# Fitting an antibody to a BRCT domain of mouse BARD1

How can an antibody grip a surface where positive charges lie beside greasy side chains? Lysine and arginine need polar partners to replace the water they lose on burial, while leucines and aromatic rings favor close nonpolar packing. This site, on a BRCT domain of mouse BRCA1-associated RING domain protein 1 (BARD1), presents both kinds of chemistry.

The target: LLPKLFDGCYFFLGGNFKHHPRDDLLKLIAAAGGKVLSRKPKPDSDVTQTINTVAYHAKPESDQRFCTQYIVYEDLFNCHPERVRQGKVWMAPSTWLISCIMAFELLPLDS

The starting antibody Fv: VH: EVKLVESEGGLVQPGSSMKFSCTASGFTVGKYDMAWVRQVPGKGLEWVANIDNLLNEIDYLDSLKSRFIISRDNAKNILYLQMSSLKSEDTATYYCARITYNGVMDYWGQGTTLTVSS VL: DIVMTQSQKFMSTSVGDRVSVTCKASQNVFFDLAWYQQKPGQSPKALIYSAENRLSGVPDRFTGSGSGTDFTLTINNVQSEDLAYFCQQDWSIELTFGGGTKLEIK

Co-folded model of the target and the binder:
């Protein structure tokens, strides 16, 4: 049996959600094996205190293999994926999240 | 029913130590991020500390970091705040709170009052 | 740390009125602002997260708006009770609250 799509991954849903209800996205994350954070990973936090996890479905050489925390937002046209919190956290659009679920694949954010 | 109940407060001398407990029912403390917030008479609300359930992170208000310790006992479903070297400015009503996935403190205890006075 | 300022400590109003409670951050906190209501002798109650999102069970007469440094809680159809309202930023690790705004009902 394979681990679920988001095994080892942690998500915080930030901002406003007009097109995809926030509660539906939370249900999808949970069904896909992801963990939902109640606090946004803060940009000024000490990264030495956070956990280290491995995203099971990330490609071996991908930055997403060990950078497994995500802040997800819906602003599709004004947001580019980027790493924050000293490289420990991704900021990513909700369209990336939905695309991963539809493809059953942890799609790369680094191009 | 989600409920948080803080232990009894008290009057203590400066330099003393005190430990508050917060007993949770209706949910598992170990599955949520938890916080302590205090309300200083005449000055309003001040965040004290958070303990994170998933990232194993503990954060404190910087001025309190050397004197206050947040901890939890998941088997007993209790959140703790250990306070040492207490000062008069620590006089406040202390609340425990649960942090939900919205990033907000959705359930608070009734509060418990600490008075530090000589 | 990020200082949250609620410039009006007290606001006089009447039942049925529309009032706006303002909150200003000392630096950009983007959308990371919550609003809380506190009745005398009670613990705070969360109303709004992420600047404009109501929590479940919060009446739609409460509306949050703003981003960056300037935020507003609009209360339509003010009710007959003595309540305080606090903002709180959630951008930095050291969470900070505004000093509060108390409605005084005539």
């Amino acid at each position: 049996l394979l681990p679920k799509l988001f095994d080892g991954c942690y998500f915080f849903l930030g901002g406003n959600f007009k097109h995809h209800p926030r509660d539906d996205l939370l249900k999808l994350i949970a069904a896909a094996g992801g963990k939902v954070l109640s606090r946004k990973p803060k940009p000024d936090s000490d990264v030495t205190q956070t956990i280290n996890t491995v995203a099971y479905h990330a490609k071996p050489e991908s930055d997403q293999r060990f950078c497994t925390q995500y802040i997800v937002y819906e602003d599709l046209f004004n947001c580019h994926p980027e790493r924050v919190r000293q490289g420990k956290v991704w900021m990513a659009p909700s369209t990336w999240l939905i695309s991963c679920i539809m493809a059953f694949e942890l799609l790369p954010l680094d191009s | 029913e989600v409920k948080l109940v803080e232990s009894e407060g008290g009057l203590v001398q400066p330099g003393s130590s005190m430990k508050f407990s917060c007993t949770a029912s209706g949910f598992t403390v170990g599955k949520y991020d938890m916080a302590w917030v205090r309300q200083v008479p005449g000055k309003g609300l001040e965040w004290v500390a958070n303990i994170d359930n998933l990232l194993n992170e503990i954060d404190y208000l910087d001025s309190l970091k050397s004197r206050f310790i947040i901890s939890r006992d998941n088997a007993k479903n209790i959140l703790y705040l250990q306070m040492s070297s207490l000062k008069s400015e620590d006089t406040a009503t202390y609340y425990c709170a649960r942090i939900t996935y919205n990033g907000v403190m959705d359930y608070w205890g009734q509060g418990t009052t600490l008075t530090v006075s000589s | 740390d990020i200082v949250m300022t609620q410039s009006q400590k007290f606001m006089s109003t009447s039942v049925g009125d529309r009032v706006s409670v303002t909150c200003k951050a000392s630096q950009n906190v983007f959308f990371d602002l919550a609003w809380y209501q506190q009745k005398p002798g009670q613990s705070p109650k969360a109303l709004i997260y992420s600047a404009e999102n109501r929590l479940s069970g919060v009446p739609d007469r409460f509306t949050g708006s703003g981003s960056g440094t300037d935020f507003t809680l609009t209360i339509n159809n003010v009710q007959s009770e003595d309540l305080a309202y606090f903002c709180q930023q959630d951008w930095s690790i050291e969470l900070t609250f505004g000093g509060g705004t108390k409605l005084e009902i005539k």

All structures here are computed, and every outcome is a prediction drawn from a modeled interface, not a measurement. Numbering is sequential along each chain and follows no antibody scheme. Binder residues are marked VH or VL, and unmarked residues belong to the target.

Initially, VH CDR-H2 lies against Tyr10 and Leu37, while both chains meet the basic loop carrying Arg39, Lys40 and Lys42. Each mutant is built from the working design, the best so far, and compared with it.

## 1. VH Y101M

Q: What happens when CDR-H3 takes the substitution VH Y101M?

A: Predicted binding is essentially unchanged. VH Tyr101 packs against Arg22, Leu26 and Val36, whereas the slimmer methionine keeps only Val36. The ring's wider reach therefore seems dispensable, at least with a nonpolar replacement. The starting sequence remains the working design.

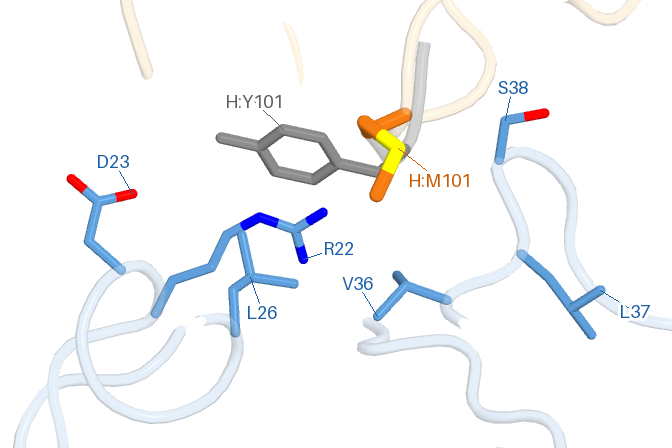
VH Y101M near Arg22, Leu26 and Val36, with the old side chain gray, the new one orange and target residues blue. These views use one predicted model apiece and draw its polar contacts as dashes; only those that persist from model to model count as bonds in the text.

## 2. VH N102S

Q: How does the neighboring substitution VH N102S fare?

A: It is predicted to leave binding about the same. VH Asn102 only grazes Phe12, Arg22 and Ser38, and serine settles against Phe12. One small polar residue can apparently stand in for another, but the substitution is not kept.

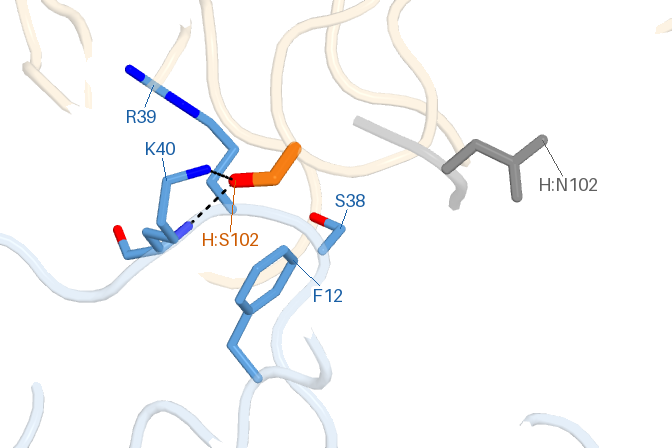
VH N102S near Phe12 and Ser38, with the old binder laid onto the new pose.

## 3. VL D32R

Q: What does VL D32R, a charge reversal in CDR-L1, do?

A: This mutant is expected to be a much weaker binder. VL Asp32 forms a salt bridge with Lys40, and arginine would bring a bulky positive group to an already basic loop. Repulsion is a likely cause, though the mutant cannot be placed reliably enough to tell. Aspartate stays.

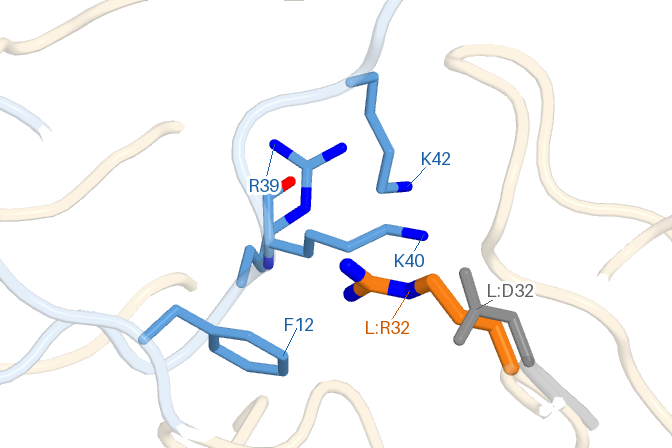
VL D32R near Phe12, Arg39 and Lys40, with the mutant laid onto the earlier design's pose.

## 4. VH N102Y and VL I93N

Q: What follows from pairing VH N102Y with VL I93N in CDR-L3?

A: The pair is predicted to impair binding and is dropped. VH Asn102 makes only glancing contacts, while VL Ile93 rests against Lys42. Tyrosine might crowd a spot where serine fits, or asparagine might give up useful nonpolar packing. The modeled arrangement is too uncertain to check either idea.

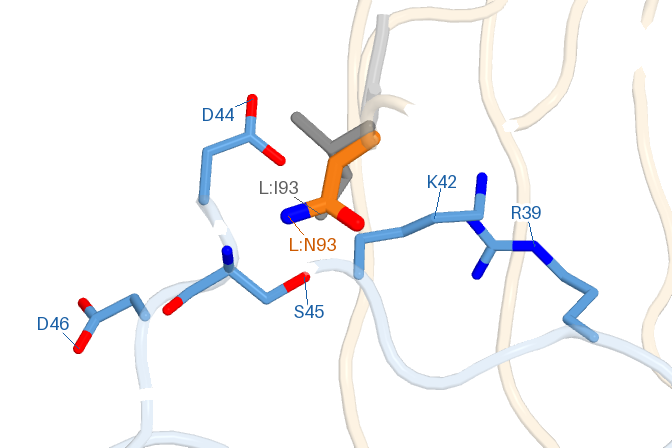
VL I93N near Arg39, Lys42 and Ser45, with the mutant laid onto the earlier design's pose.

## 5. VL E52Q

Q: What comes of VL E52Q, which turns an acid into an amide in CDR-L2?

A: The substitution is predicted to strengthen binding. VL Glu52 both hydrogen-bonds to Asn16 and packs against it, while glutamine retains only the packing, so the contacts do not explain the gain. Perhaps a neutral group is cheaper to shield from water beside this uncharged loop residue.

This mutant becomes the working design. In its model, Arg39 is held by VH Asn50, VL Asp90 and the CDR-L3 backbone.

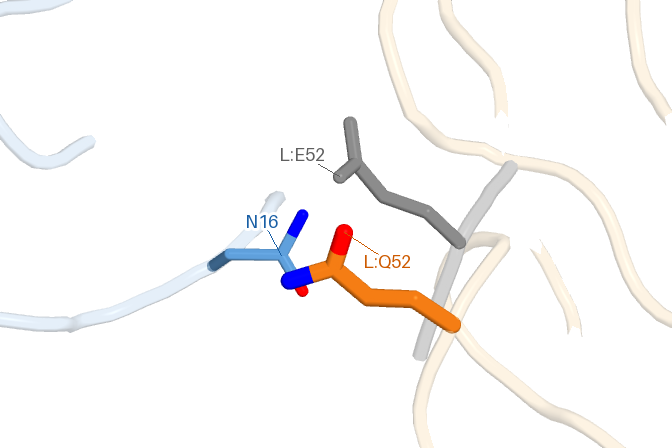
VL E52Q beside Asn16.

## 6. VL F31H and VL I93E

Q: How do VL F31H in CDR-L1 and VL I93E behave together?

A: They are predicted to weaken binding. VL Phe31 covers Gly15 and Asn16, but the more polar histidine just brushes Asn16. VL Glu93 still lies against Lys42, yet lacks the isoleucine's contact with Ser45 and its backbone hydrogen bond to Arg39.

VH gains salt bridges to Arg39 and Lys42, while VL Asp90 and VL Leu95 let go of Arg39. Either substitution could be responsible, and neither is kept.

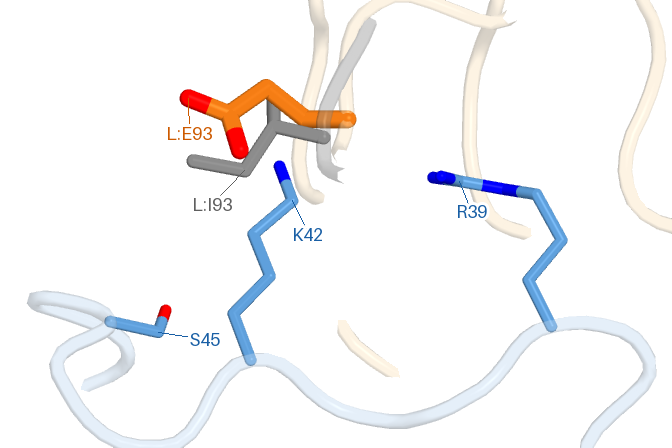
VL I93E near Arg39, Lys42 and Ser45.

## 7. VH I99V

Q: What is the effect of trimming one carbon from CDR-H3 with VH I99V?

A: A weaker binder is expected, so isoleucine stays. VH Ile99 packs against Arg39, whereas valine has no lasting contact with the target. VH Asn50 also loses its hydrogen bond to Arg39, and VH Leu55 leaves Tyr10 and Gln69. Isoleucine's particular shape may brace the arginine and steady the surrounding interface.

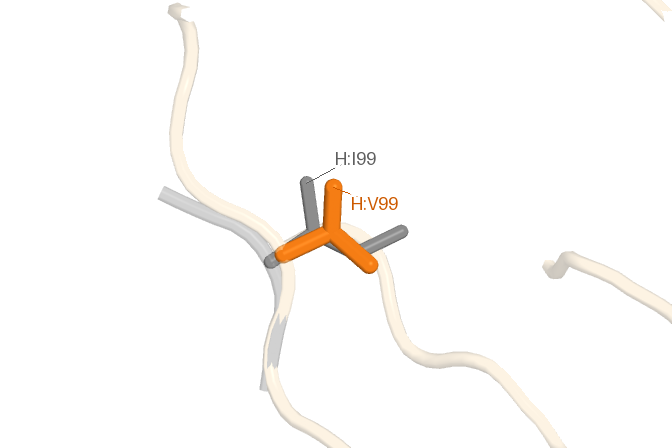
VH I99V with the old binder laid onto the new pose, and no target residue close enough to be drawn.

## 8. VL S92K

Q: How does CDR-L3 respond to VL S92K?

A: The substitution is predicted to impair binding and is set aside. The backbone of VL Ser92 hydrogen-bonds to Arg39, while lysine loses that bond and only skims Lys42 and Asp44. VH contacts with Arg39, Tyr10 and Thr50 also lapse. A larger side chain may keep this backbone from approaching the basic loop, and the positive charge could add to the difficulty.

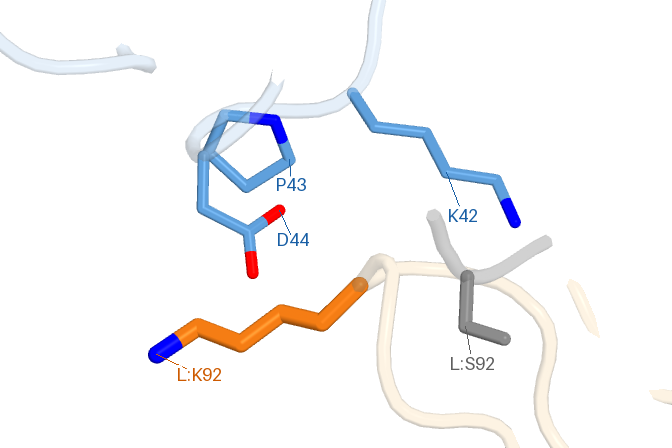
VL S92K near Lys42, Pro43 and Asp44.

## 9. VH L55F and VH Y101R

Q: What happens with VH L55F in CDR-H2 alongside VH Y101R?

A: Together they are predicted to weaken binding. VH Leu55 nestles among Tyr10, Leu37, Ile51 and Gln69, but phenylalanine finds no stable contact. VH Arg101 trades the tyrosine's packing on Arg22 and Leu26 for faint contacts with Phe12, Ser38 and Lys40.

The binder shifts, and VH Leu54 leaves Tyr10. A ring too large for the leucine's niche or an added positive charge could each explain this. Both are discarded.

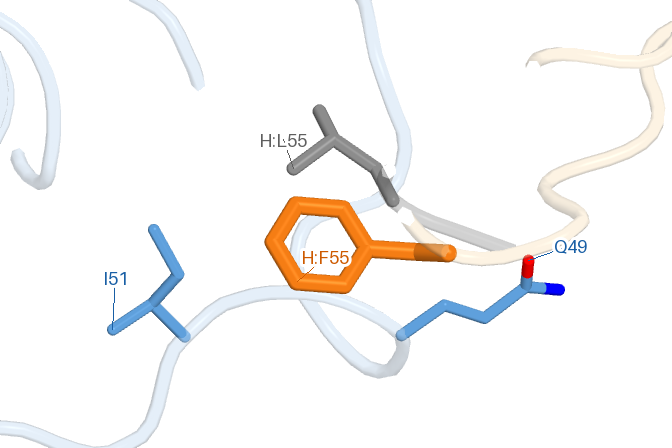
VH L55F near Gln49 and Ile51, with the old binder laid onto the new pose.

## 10. VL F30L and VL S92I

Q: What results from combining VL F30L in CDR-L1 with VL S92I?

A: This mutant is expected to be a far weaker binder and is not retained. VL Leu30 reaches Tyr73 and Cys79, where phenylalanine has no consistent contact. VL Ile92, however, loses the serine's backbone bond to Arg39, as lysine did.

VH Asp33, VH Asp52 and VH Asp59 gain salt bridges to Arg39, while VH Asn50 releases it and VH Leu54 leaves Tyr10. Extra charge pairs seem not to compensate for the disturbed fit, though the blame cannot be divided between the substitutions.

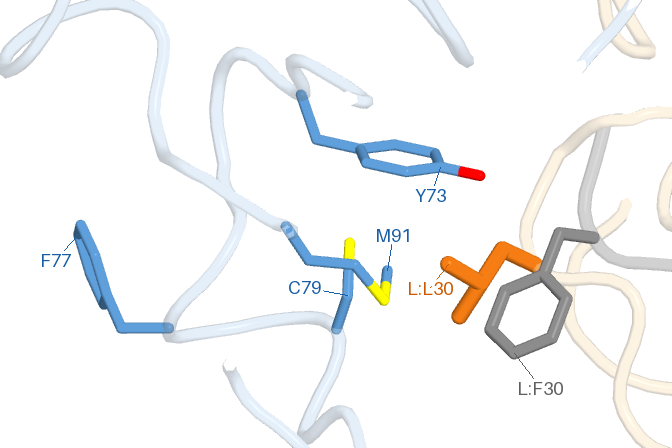
VL F30L near Tyr73, Phe77 and Cys79.

## 11. VH Y101G and VL F30G

Q: What if VH Y101G and VL F30G replace two rings with glycine?

A: The pair is predicted to impair binding severely, and the working design stands. VH Gly101 loses the packing on Arg22 and Leu26, and VL position 30 has no firm contact before or after. Arg39 exchanges VL Asp90 and VL Ile93 for acidic VH partners.

Methionine also gave up Arg22 and Leu26 with little effect, so that loss alone is an unlikely explanation. The glycines may instead make their loops too flexible.

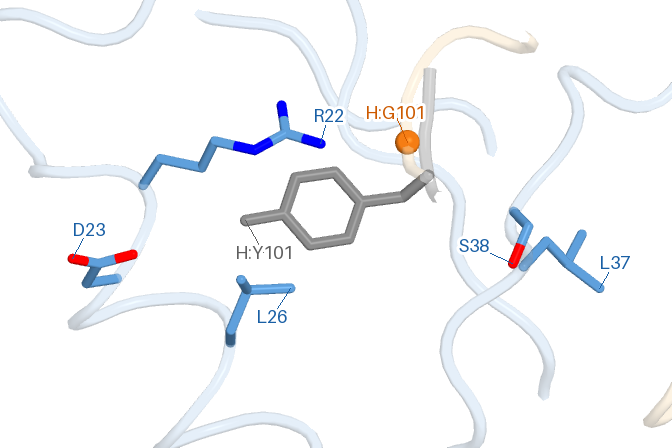
VH Y101G near Arg22, Leu26 and Ser38.

## 12. VH L55Y and VH I99T

Q: How does a mutant carrying VH L55Y and VH I99T compare?

A: It is expected to be a weaker binder and is not carried forward. VH Tyr55 leaves the leucine's niche and only grazes Leu37 and Val47, while VH Thr99 loses the packing on Arg39. The binder shifts, parting VH Leu54 from Tyr10 and VH Asn50 from Arg39. This echoes the earlier phenylalanine and valine mutants, so both substitutions may contribute.

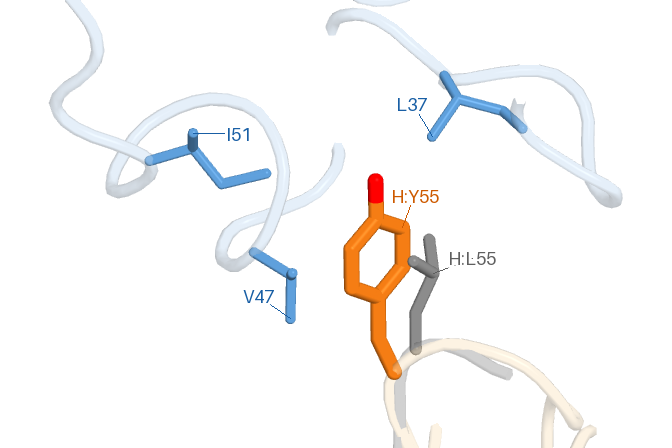
VH L55Y near Leu37, Val47 and Ile51, with the old binder laid onto the new pose.

## 13. VH I99L and VL W91M

Q: What do VH I99L and the CDR-L3 substitution VL W91M do together?

A: They are predicted to weaken binding, and both are dropped. Leucine matches isoleucine in size but branches differently, and VH Leu99 fails to hold Arg39. VL Trp91 packs along Lys40 and hydrogen-bonds to it through the backbone, whereas methionine lies against the target's Pro43 and Met91.

The binder moves, taking VH Leu54 and VH Leu55 off Tyr10. A broad ring plausibly suits lysine's long carbon chain, but this pair does not isolate that effect.

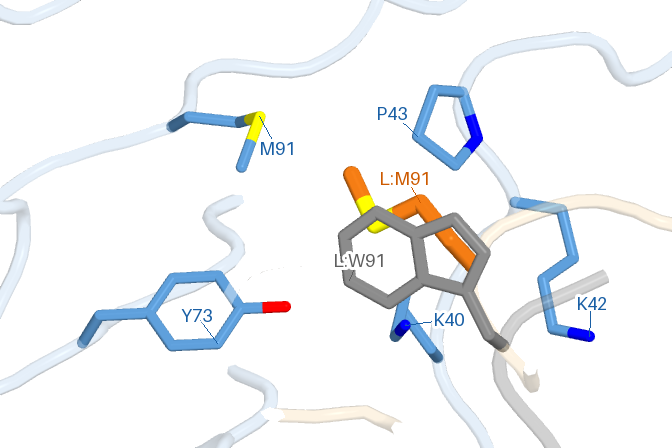
VL W91M near Lys40, Pro43 and the target's Met91.

## 14. VH L54I

Q: What does moving a methyl branch in CDR-H2 with VH L54I do?

A: It is predicted to impair binding, so leucine remains. VH Leu54 touches both Tyr10 and Leu37, but isoleucine keeps only Leu37, and VH Glu57 parts from Thr50. Branching next to the backbone may alter how this loop sits on the target.

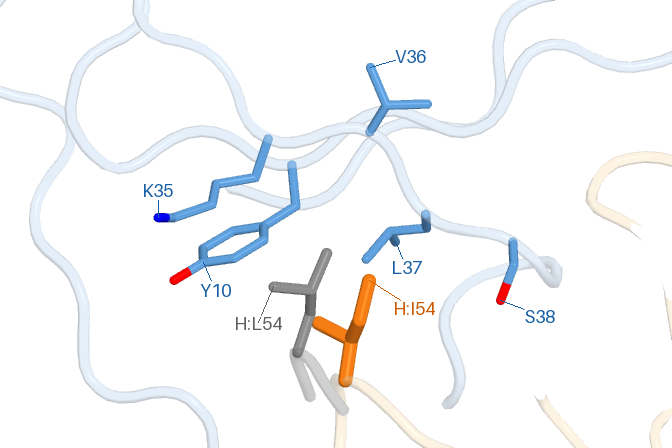
VH L54I near Tyr10, Lys35 and Leu37.

## 15. VH N50F and VH L54I

Q: What happens when VH L54I is joined by VH N50F, also in CDR-H2?

A: Again a weaker binder is expected, and the working design is unchanged. VH Phe50 packs against Arg39 but cannot make the asparagine's hydrogen bond. VH Ile99 loses Arg39 and VH Glu57 loses Thr50, although VH Asp59 gains a salt bridge to Arg39.

Here VH Ile54 keeps Tyr10, so losing that contact is not an inevitable cost of isoleucine. Because VH L54I is unfavorable alone, the phenylalanine's share is unclear.

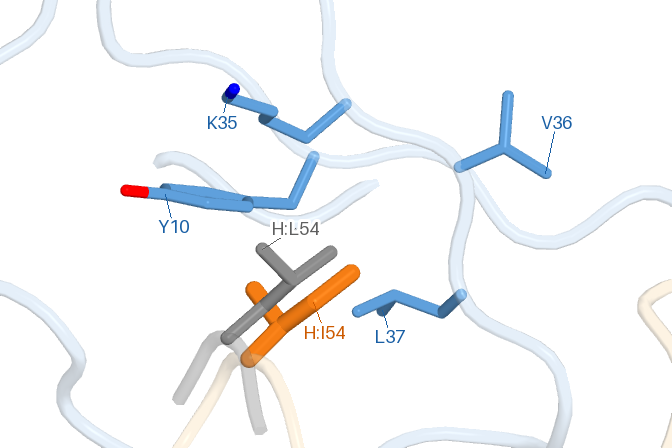
VH L54I near Tyr10, Val36 and Leu37.

## 16. VH T100V and VL D32E

Q: What comes of VH T100V in CDR-H3 together with VL D32E?

A: The pair is predicted to improve binding and becomes the working design. VH position 100 only brushes Ser38 as either threonine or valine. VL Asp32, which in the preceding working design hydrogen-bonds to Tyr73, gives way to a longer glutamate that packs against Phe12 and hydrogen-bonds to the Gly15 backbone.

VL Phe31 gains Phe77 and VL Gln52 gains a hydrogen bond to Asn16, while VH Glu57 leaves Thr50 and VH Tyr101 leaves Arg22. Glutamate's reach may seat the VL loops better while keeping a negative charge near the basic loop, but valine's contribution cannot be separated.

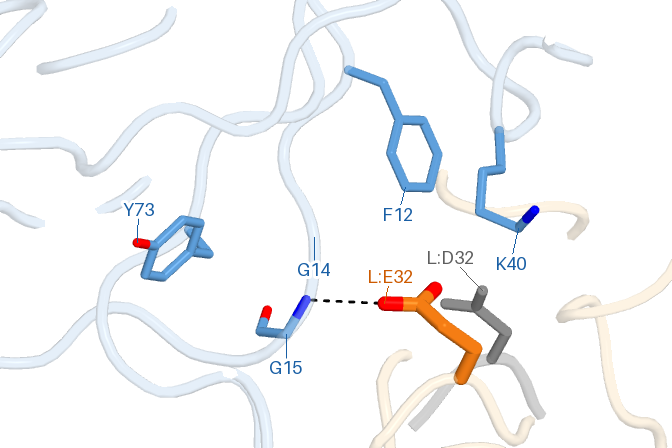
VL D32E near Phe12, Gly15, Lys40 and Tyr73.

## The resulting design

The best design overall carries VL E52Q, VL D32E and VH T100V. It is expected to be a much stronger binder than the starting Fv, although confidence in its modeled interface is only moderate.

Its sequence: VH: EVKLVESEGGLVQPGSSMKFSCTASGFTVGKYDMAWVRQVPGKGLEWVANIDNLLNEIDYLDSLKSRFIISRDNAKNILYLQMSSLKSEDTATYYCARIVYNGVMDYWGQGTTLTVSS VL: DIVMTQSQKFMSTSVGDRVSVTCKASQNVFFELAWYQQKPGQSPKALIYSAQNRLSGVPDRFTGSGSGTDFTLTINNVQSEDLAYFCQQDWSIELTFGGGTKLEIK

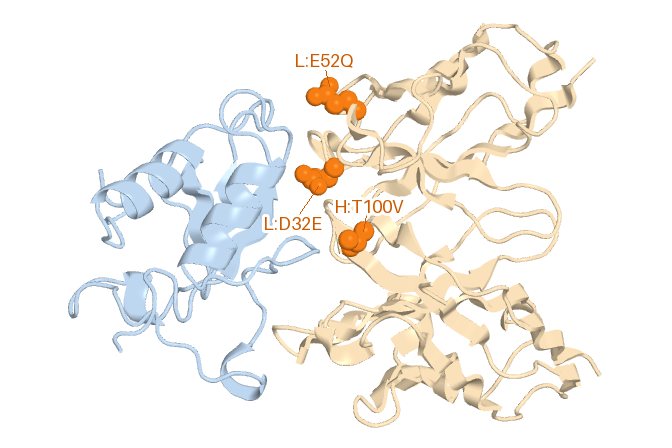
The whole final complex, with the target pale blue, the binder pale orange and the side chains that differ from the start as orange spheres.

## What this target wants

The predictions favor a closely fitted cradle for Arg39: nonpolar packing from VH Ile99 and VL Leu95, a hydrogen bond from VH Asn50, a salt bridge from VL Asp90, and backbone bonds from VL Ser92 and VL Ile93. Nearby, VL Trp91 covers Lys40, VH Asp59 pairs with Lys42, and the CDR-H3 backbone bonds to Ser38.

Against Tyr10 and Leu37, the models prefer leucines at VH 54 and 55. Around Phe12, Gly15 and Asn16, they favor an acid at VL 32 and a neutral amide at VL 52, with the ring of VL Phe31 alongside. VH 101 tolerates methionine, and VH 102 tolerates serine.

The clearest substitutions to avoid are arginine at VL 32, lysine at VL 92, valine at VH 99 and isoleucine at VH 54. Rings at VH 55 and glycines at VH 101 and VL 30 also look unfavorable, though they appear only in combinations. Several mutants gain salt bridges to Arg39 and are still expected to be weaker binders, so the predictions favor preserving the fit around this loop over adding charge pairs to it.